# Substitutions in a nanobody against a Hugenholtzia roseola transposase family protein

The starting design was a 126-residue nanobody (VHH) modelled against a largely helical surface of a transposase family protein from Hugenholtzia roseola. All structures and binding effects described here were computed, and experiments might show otherwise.

Target sequence, possibly a single domain: MDFSLFISQMQDPRRRVGQRYPFDAMMWMIFLSIACGYESSRKMASFCKAQEDLFVRHFKLKHGVPSHVTFHSLLFHLNSHLFCDAF

Starting design: QVQLVESGGGLVQAGGSLRLSCAVSGRALSPDIMGWFRQAPGKEREFVATIDIEDDYTLYADSVKGRFTISRDTAKNMVFLQMNSLKIEDTALYYCAVARYRRDSSGYPVPFSIYWGQGTQVTVSS

Computed backbone of the complex, before any changes:
């Protein structure tokens, strides 16, 4: 996926809908996955697939939960700290 | 710099209630999501309830929906979990967490950070 195209899909869902997975829903799914120990794109996809009915209902996902390819592309551009301070 | 302190855990009979509190202190952060997670011995950590700071949208795990309620007090920078109709399987160490991400000028999210408390034990007996 071209970087410009990927960025264009990351829009504020309050004002307009993204093309496939609205931005805030994707960030919420990433947060929940990482918080539960699912810290790779494949593990995030597995976590979300196991919870698919929940996420589709609450975020109104037209195309189901994101695939590992979608998570991989997003994580590549986040440049985020995926590890959290532990107890 | 950011500290989260949970309280309100303890031993309770099945069918009973507990209210957990999480105080967030430290340098000014604008967390985007706050929530509760739990981990029982030998099991993976699971989410319990989360709340979006911007619009107070809540998301509950199916195992607790209808029994647990997440809320917050923005004036005191606190998050709460009201737990009713407790079951033995609710026994776990409960953690408060806050997540923050910023958007750059293009709207791209950078960086993503999660801050955790030490946890408070909830034990439900028969």
């Amino acid at each position: 996926m071209d970087f410009s195209l990927f960025i264009s899909q990351m829009q504020d869902p309050r004002r307009r809908v993204g093309q496939r997975y609205p931005f805030d829903a994707m960030m919420w799914m990433i947060f929940l996955s990482i918080a539960c120990g699912y810290e790779s794109s494949r593990k995030m996809a597995s976590f979300c697939k196991a919870q698919e009915d929940l996420f589709v209902r609450h975020f109104k996902l037209k195309h189901g939960v994101p695939s590992h390819v979608t998570f991989h592309s997003l994580l590549f551009h986040l440049n985020s700290h995926l590890f959290c301070d532990a107890f | 710099q950011v500290q989260l302190v949970e309280s309100g855990g303890g031993l309770v009979q099945a069918g009973g209630s507990l209210r957990l509190s999480c105080a967030v202190s430290g340098r000014a952060l604008s967390p985007d999501i706050m929530g509760w997670f739990r981990q029982a011995p030998g099991k993976e950590r699971e989410f319990v309830a989360t709340i979006d700071i911007e619009d107070d949208y809540t998301l509950y795990a199916d195992s607790v929906k209808g029994r647990f309620t997440i809320s917050r007090d923005t004036a005191k920078n606190m998050v709460f979990l009201q737990m009713n109709s407790l079951k033995i399987e609710d026994t776990a160490l409960y953690y408060c967490a806050v997540a923050r991400y910023r958007r750059d000028s293009s709207g791209y999210p950078v960086p993503f950070s999660i801050y955790w408390g030490q946890g408070t034990q909830v034990t439900v007996s028969s």

Residues were numbered sequentially along each chain, not by an antibody scheme. The binder engaged through its framework as well as its three binding loops (CDRs). Its Ile33, Thr50, Tyr57 and Leu59 gathered around target Trp28, while its Phe37, Ala99, Phe112 and Ile114 met target Phe31. Binder Glu54, Asp62 and Arg103 formed salt bridges with target Arg14, Arg57 and Asp24, respectively. Each new design was made from, and compared with, the best so far, termed the working design.

1. In the predictions, Leu59 to Glu appeared to compromise binding severely. This CDR2 leucine had rested against target Trp28, Leu54 and His58, whereas the variant could not be placed reliably. A carboxylate is costly to remove from water, which probably made it a poor match for this largely nonpolar patch. Leu59 was retained.

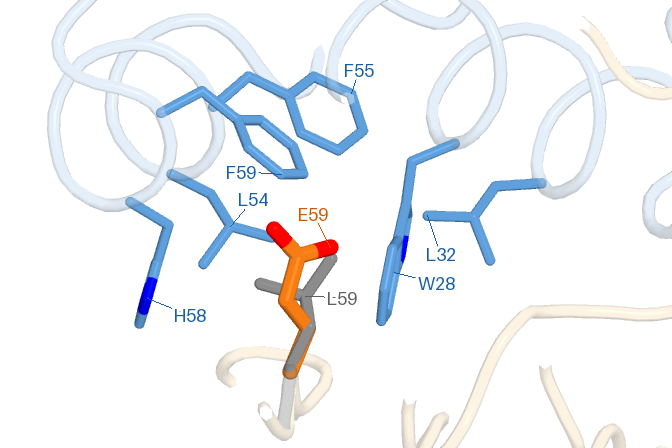
Leu59 to Glu laid onto the earlier pose near target Trp28, Leu54 and His58, with the old side chain gray, the new one orange and target residues blue. The close-ups each come from a single predicted structure, whose polar contacts are dashed; the text counts only contacts that most of the models share.

2. Introduced together into CDR3, Asp104 to Ser and Ser105 to Gln tightened predicted binding. Neither original residue had consistently reached the target. In an altered pose, Ser104 grazed target His81 and Asp85, Gln105 also brushed Asp85, and binder Tyr108 left target His77. Removing a negative charge near Asp85 may have helped, although the substitutions were not separated. Both were carried forward.

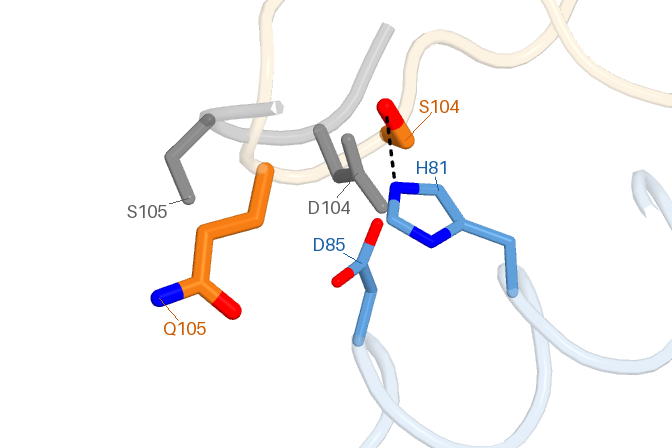
Asp104 to Ser and Ser105 to Gln, with target His81 and Asp85.

3. With Ile33 to Val and Phe112 to Trp, the binder was expected to bind less avidly. In CDR1, Val33 kept the contacts with target Trp28 and Phe31 and added Phe3. In CDR3, Trp112 met target Met27, Ile30, Phe31 and Ile34, as phenylalanine had. The binder moved, however, and its Thr58 backbone lost a hydrogen bond to target His58. The changed side-chain sizes may have disturbed the fit. Neither substitution was kept.

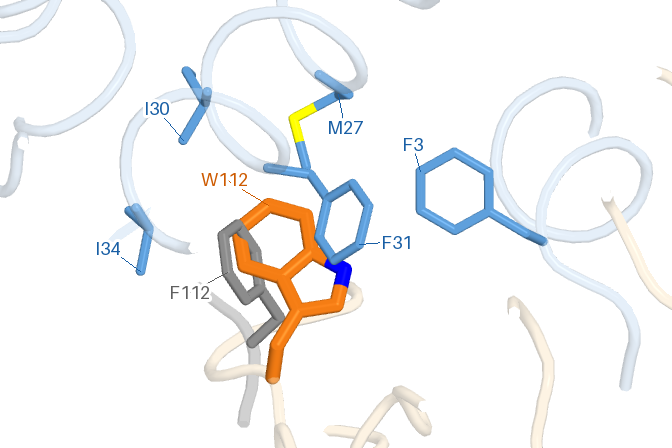
Phe112 to Trp, with target Met27, Ile30, Phe31 and Ile34.

4. When Arg102 to Ser and Tyr108 to Gly were included, the binder was predicted to outbind the working design. In CDR3, position 102 traded a glancing contact with target Leu82 for one with Phe23. Tyr108 had lain along target Met10 to Pro13, hydrogen bonding to the backbone there, whereas glycine made no lasting contact. The binder resettled, its Asp52 gaining salt bridges to target Arg15 and Arg20 and its Arg45 reaching target Cys36. A less bulky, more flexible loop may have allowed better seating elsewhere. Both substitutions were adopted.

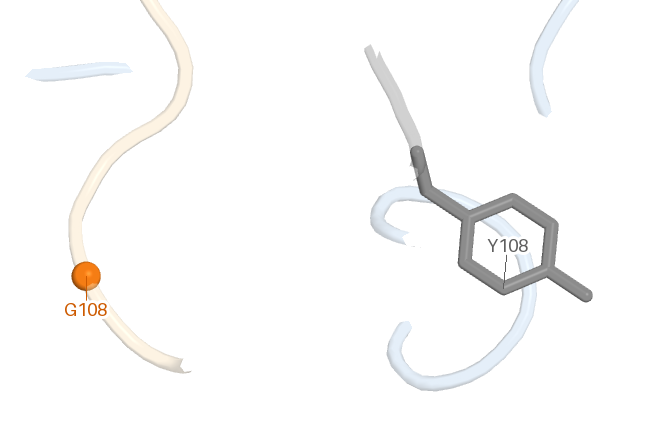
Tyr108 to Gly, with the old binder laid onto the new pose and no target residue near enough to draw.

5. The binder with Pro109 to His and Phe112 to Val fell far short of the working design in predicted binding. Pro109 had contacted target Asn79, and Phe112 had covered target Met27, Ile30, Phe31 and Leu82. No dependable pose emerged for the variant. Valine may have been too short to span that hydrophobic surface, though replacing proline could also have reshaped CDR3. The pair was discarded.

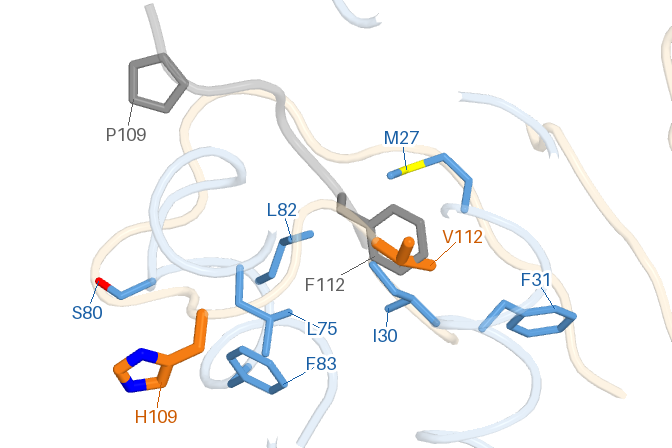
Pro109 to His and Phe112 to Val laid onto the earlier pose, near target Met27, Ile30, Phe31 and Leu82.

6. As modelled, Tyr57 to Phe with Phe112 to Leu appeared to weaken binding greatly. In CDR2, Phe57 lay against target Trp28 and His58 but lacked tyrosine's hydrogen bonds to His58 and its contact with Arg20. Leu112 retained only target Phe31. As the binder moved, its Asp32 reached target Asp2 and Phe3, but its Phe37 left target Phe31 and Leu32 and its Thr50 left target Trp28. Reduced hydrophobic coverage at 112 was a plausible, though not isolated, cause. Neither change was kept.

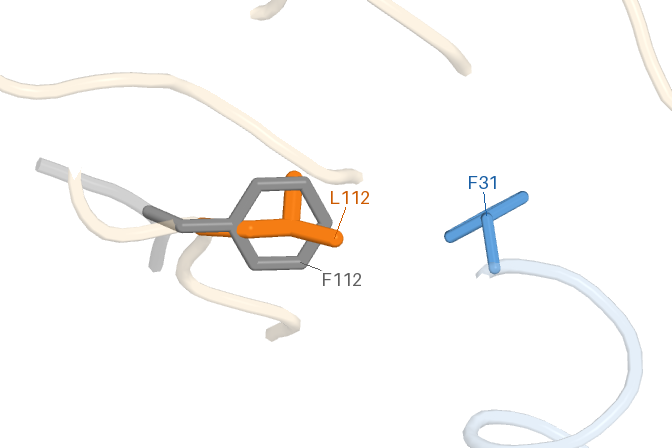
Phe112 to Leu beside target Phe31, with the old binder laid onto the new pose.

7. Engineered into the working design, Arg103 to Lys roughly preserved predicted binding. The CDR3 arginine had contacted target Pro13 and Phe23 and formed a salt bridge with Asp24, but it also sat close to the like-charged target Arg15. Lysine made no persistent contact, and binder Pro109 left target Asn79. Lost attraction and relieved repulsion may have offset each other. Arg103 stayed.

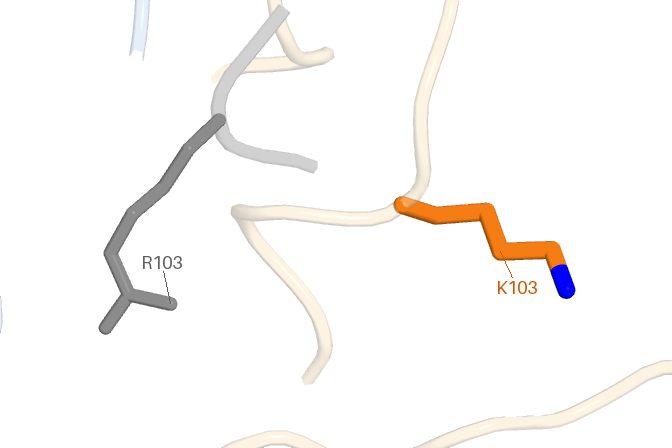
Arg103 to Lys, with the old binder laid onto the new pose and no target residue within drawing range.

8. With Tyr101 to Pro and Ser106 to Arg, both in CDR3, the binder was expected to bind far less avidly. Tyr101 had leaned on target Phe23 and Met27, which proline did not, and position 106 had no stable partner before or after. Binder residues 109 to 111 found new contacts, but its Asp52 lost the salt bridges to target Arg15 and Arg20. Losing the aromatic ring or constraining the backbone may have been responsible, although the added charge could not be excluded. Both were dropped.

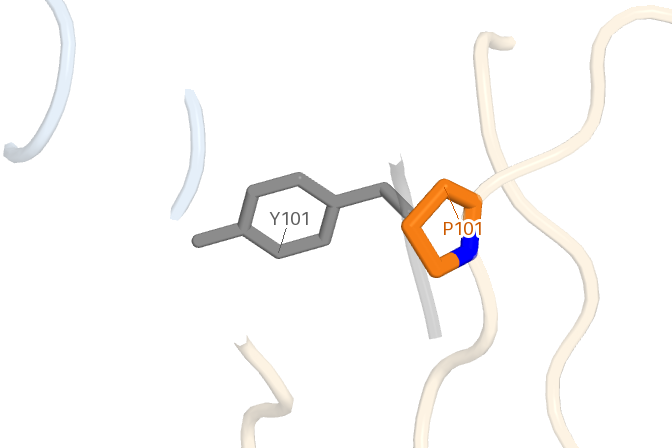
Tyr101 to Pro, with the old binder laid onto the new pose and no target residue close enough to show.

9. When Glu54 to Arg and Val110 to Ile were included, computed binding tracked the working design closely. The CDR2 charge reversal exchanged a salt bridge with target Arg15 for one with Asp24, while placing a positive charge near target Arg20. In CDR3, Val110 had touched target Met10, Phe23 and Leu78 and shared a backbone hydrogen bond with His77, whereas Ile110 met target Ile34. The repositioned binder seemed to swap one set of peripheral contacts for a comparable set. The working design was unchanged.

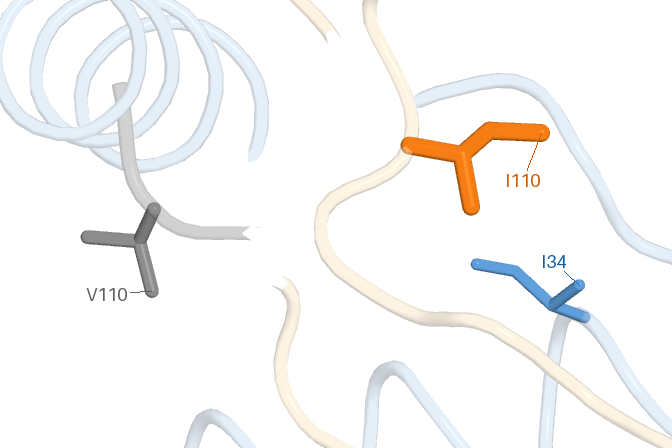
Val110 to Ile beside target Ile34, with the old binder laid onto the new pose.

10. The binder with Val98 to Thr approximately matched the working design in predicted binding. These similarly shaped residues, at the start of CDR3, both only skimmed target Phe31, which probably explained the tolerance of a hydroxyl. A new contact between binder Trp116 and target Phe87 brought no evident benefit, and Val98 remained.

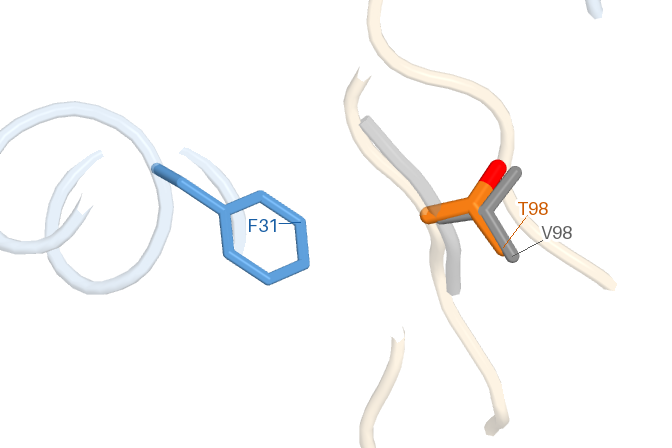
Val98 to Thr, with target Phe31.

11. In the predictions, Tyr57 to Ser appeared to boost binding. Tyrosine had lain against target Arg20 and Trp28 and hydrogen bonded to His58, whereas serine merely brushed Trp28. The binder adjusted its position, and its Asp52 and Glu54 lost their salt bridges to the target. These losses did not explain the gain, but they suggested that the missing hydrogen bonds alone had not accounted for design 6. Ser57 was carried forward.

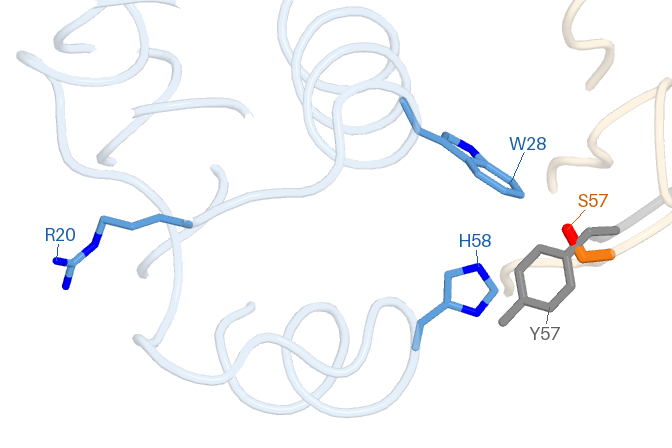
Tyr57 to Ser, with target Arg20, Trp28 and His58.

12. Built into the working design, Pro109 to Gly and Val110 to Ile left predicted binding about level. By this stage neither original residue was consistently touching the target. After a change of pose, the Gly109 backbone hydrogen bonded to target Asn79, Ile110 met target Ile34, and binder Pro111 reached target Leu75. Extra contacts from this apparently mobile part of CDR3 seemed to be worth little, and the pair was not adopted.

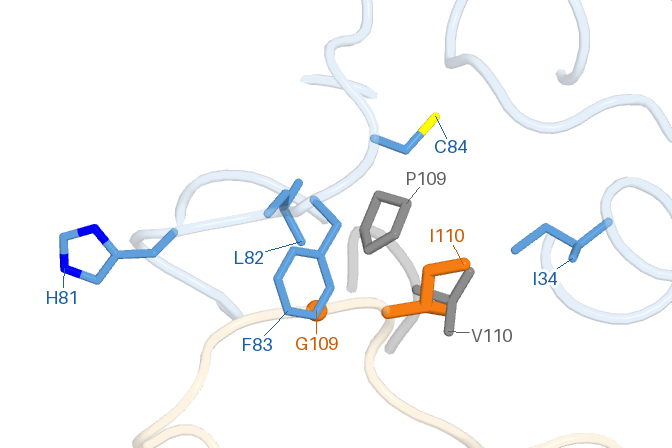
Pro109 to Gly and Val110 to Ile, with target Ile34 and His81 to Cys84.

13. With Thr50 to Asp and Leu59 to Gly, the binder was expected to bind much more weakly. In CDR2, Thr50 had both touched and hydrogen bonded to target Trp28, while Leu59 had nestled among target Trp28, Leu54, Phe55 and His58. The variant's placement was too uncertain to assign contacts. Either a charge beside the tryptophan or the gap left by leucine could have disrupted this patch. Both were rejected.

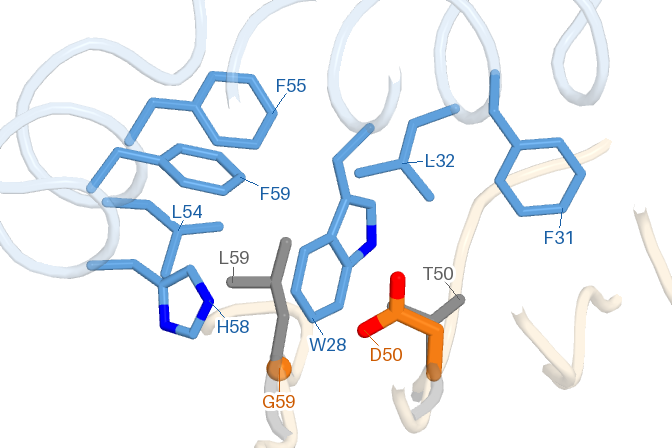
Thr50 to Asp and Leu59 to Gly laid onto the earlier pose, near target Trp28, Leu54, Phe55 and His58.

14. When Thr50 to Leu and Tyr101 to Thr were included, the binder was predicted to underperform the working design by a wide margin. Leu50 lost the hydrogen bond to target Trp28 and made only light contact with it and Leu32. Position 101 moved from target Met27 to Trp28. Despite new contacts at the margins, binder Ile33 and Phe37 both came away from target Phe31. The larger leucine may have displaced the binder, or the smaller threonine may have left CDR3 unsupported. Neither was kept.

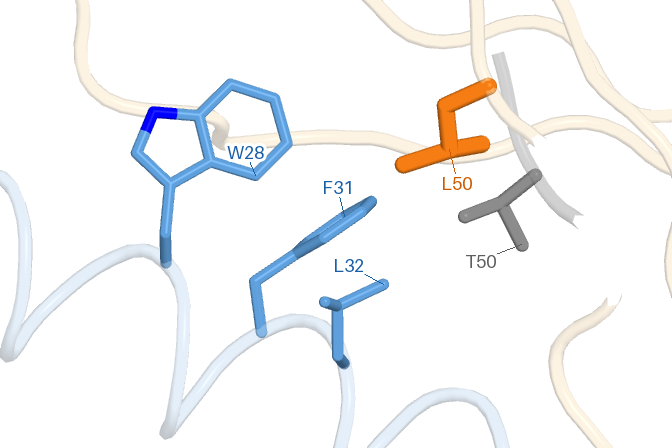
Thr50 to Leu, with target Trp28, Phe31 and Leu32.

15. The binder with Leu59 to Val and Pro111 to Gly trailed far behind the working design in computed binding. Val59 still met target Trp28, Leu54 and His58 but missed Phe55. Gly111 grazed target Leu78, where proline had lacked a regular partner. The altered pose added some contacts but separated binder Phe47 from target Gln51 and broke the salt bridge between binder Asp62 and target Arg57. Valine's shorter reach, a looser CDR3, or both may have contributed. The pair was discarded.

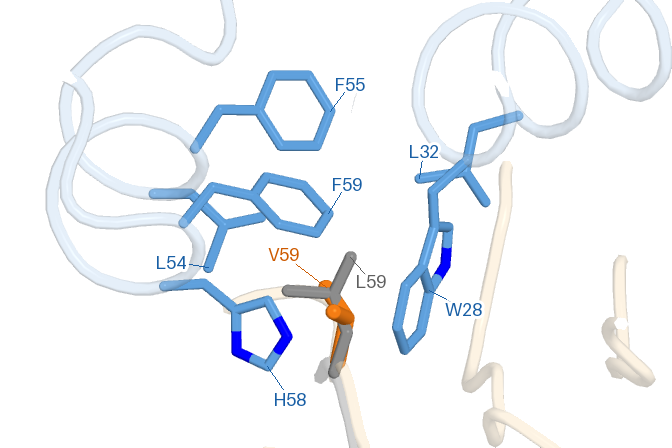
Leu59 to Val, with target Trp28, Leu54, Phe55 and His58.

16. As modelled, Val110 to Ile with Pro111 to Thr appeared to be neutral. Both positions had been without stable contacts. In the new pose, Ile110 lay against target Phe23 and Leu78, Thr111 skimmed target Ile7, Gln9 and Leu78, and binder Tyr101 and Arg103 gained polar contacts with target Asp24. Additional CDR3 contacts again gave no clear advantage, and the working design stood.

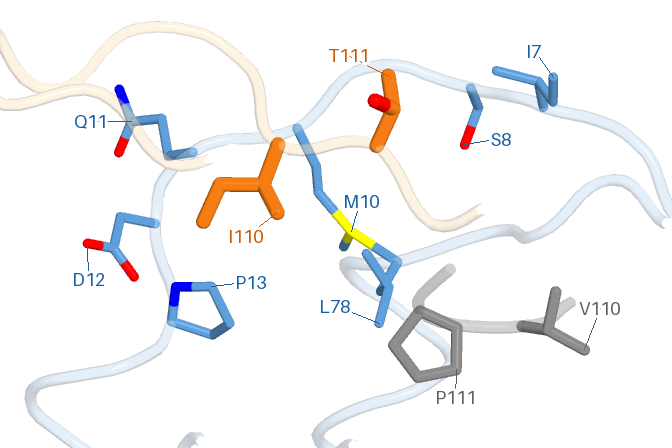
Val110 to Ile and Pro111 to Thr near target Ile7, Met10 and Leu78, with the old binder laid onto the new pose.

Design 11 was the best overall, carrying Tyr57 to Ser, Arg102 to Ser, Asp104 to Ser, Ser105 to Gln and Tyr108 to Gly. It was predicted to bind far better than the starting design, and its interface was modelled with confidence.

Final design: QVQLVESGGGLVQAGGSLRLSCAVSGRALSPDIMGWFRQAPGKEREFVATIDIEDDSTLYADSVKGRFTISRDTAKNMVFLQMNSLKIEDTALYYCAVARYSRSQSGGPVPFSIYWGQGTQVTVSS

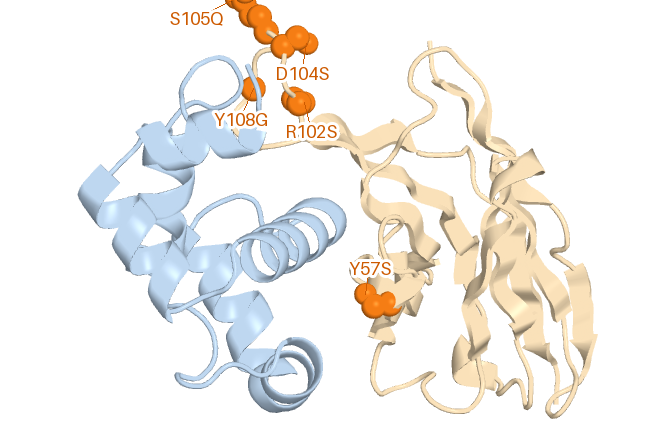
The final complex, with the target pale blue, the binder pale orange and side chains that differ from the start as orange spheres.

The predictions favored a binder that covered the hydrophobic helical surface around target Trp28 and Phe31. Binder Ile33, Phe37, Phe47, Ala99, Ile114 and Trp116 supplied nonpolar contacts, flanked by polar links from its Glu44, Arg45 and Asp62 to target Tyr38, the Ala35 backbone and Arg57. The clearest preference was at binder position 59, where glutamate alone sharply weakened predicted binding and no design lacking leucine fared well. The predictions also favored a small, neutral hydrogen-bonding threonine at 50, tyrosine at 101 and phenylalanine at 112, although these were only changed in pairs.

Serine was preferred to tyrosine at 57, as were the uncharged pairs at 102 and 108 and at 104 and 105, while extra contacts from positions 109 to 111 counted for little. On this evidence, the changes to avoid were negative charge at 50 or 59, shortening Leu59, resizing Phe112, removing the Tyr101 ring, and any that drew the binder off target Trp28 and Phe31 in exchange for peripheral contacts.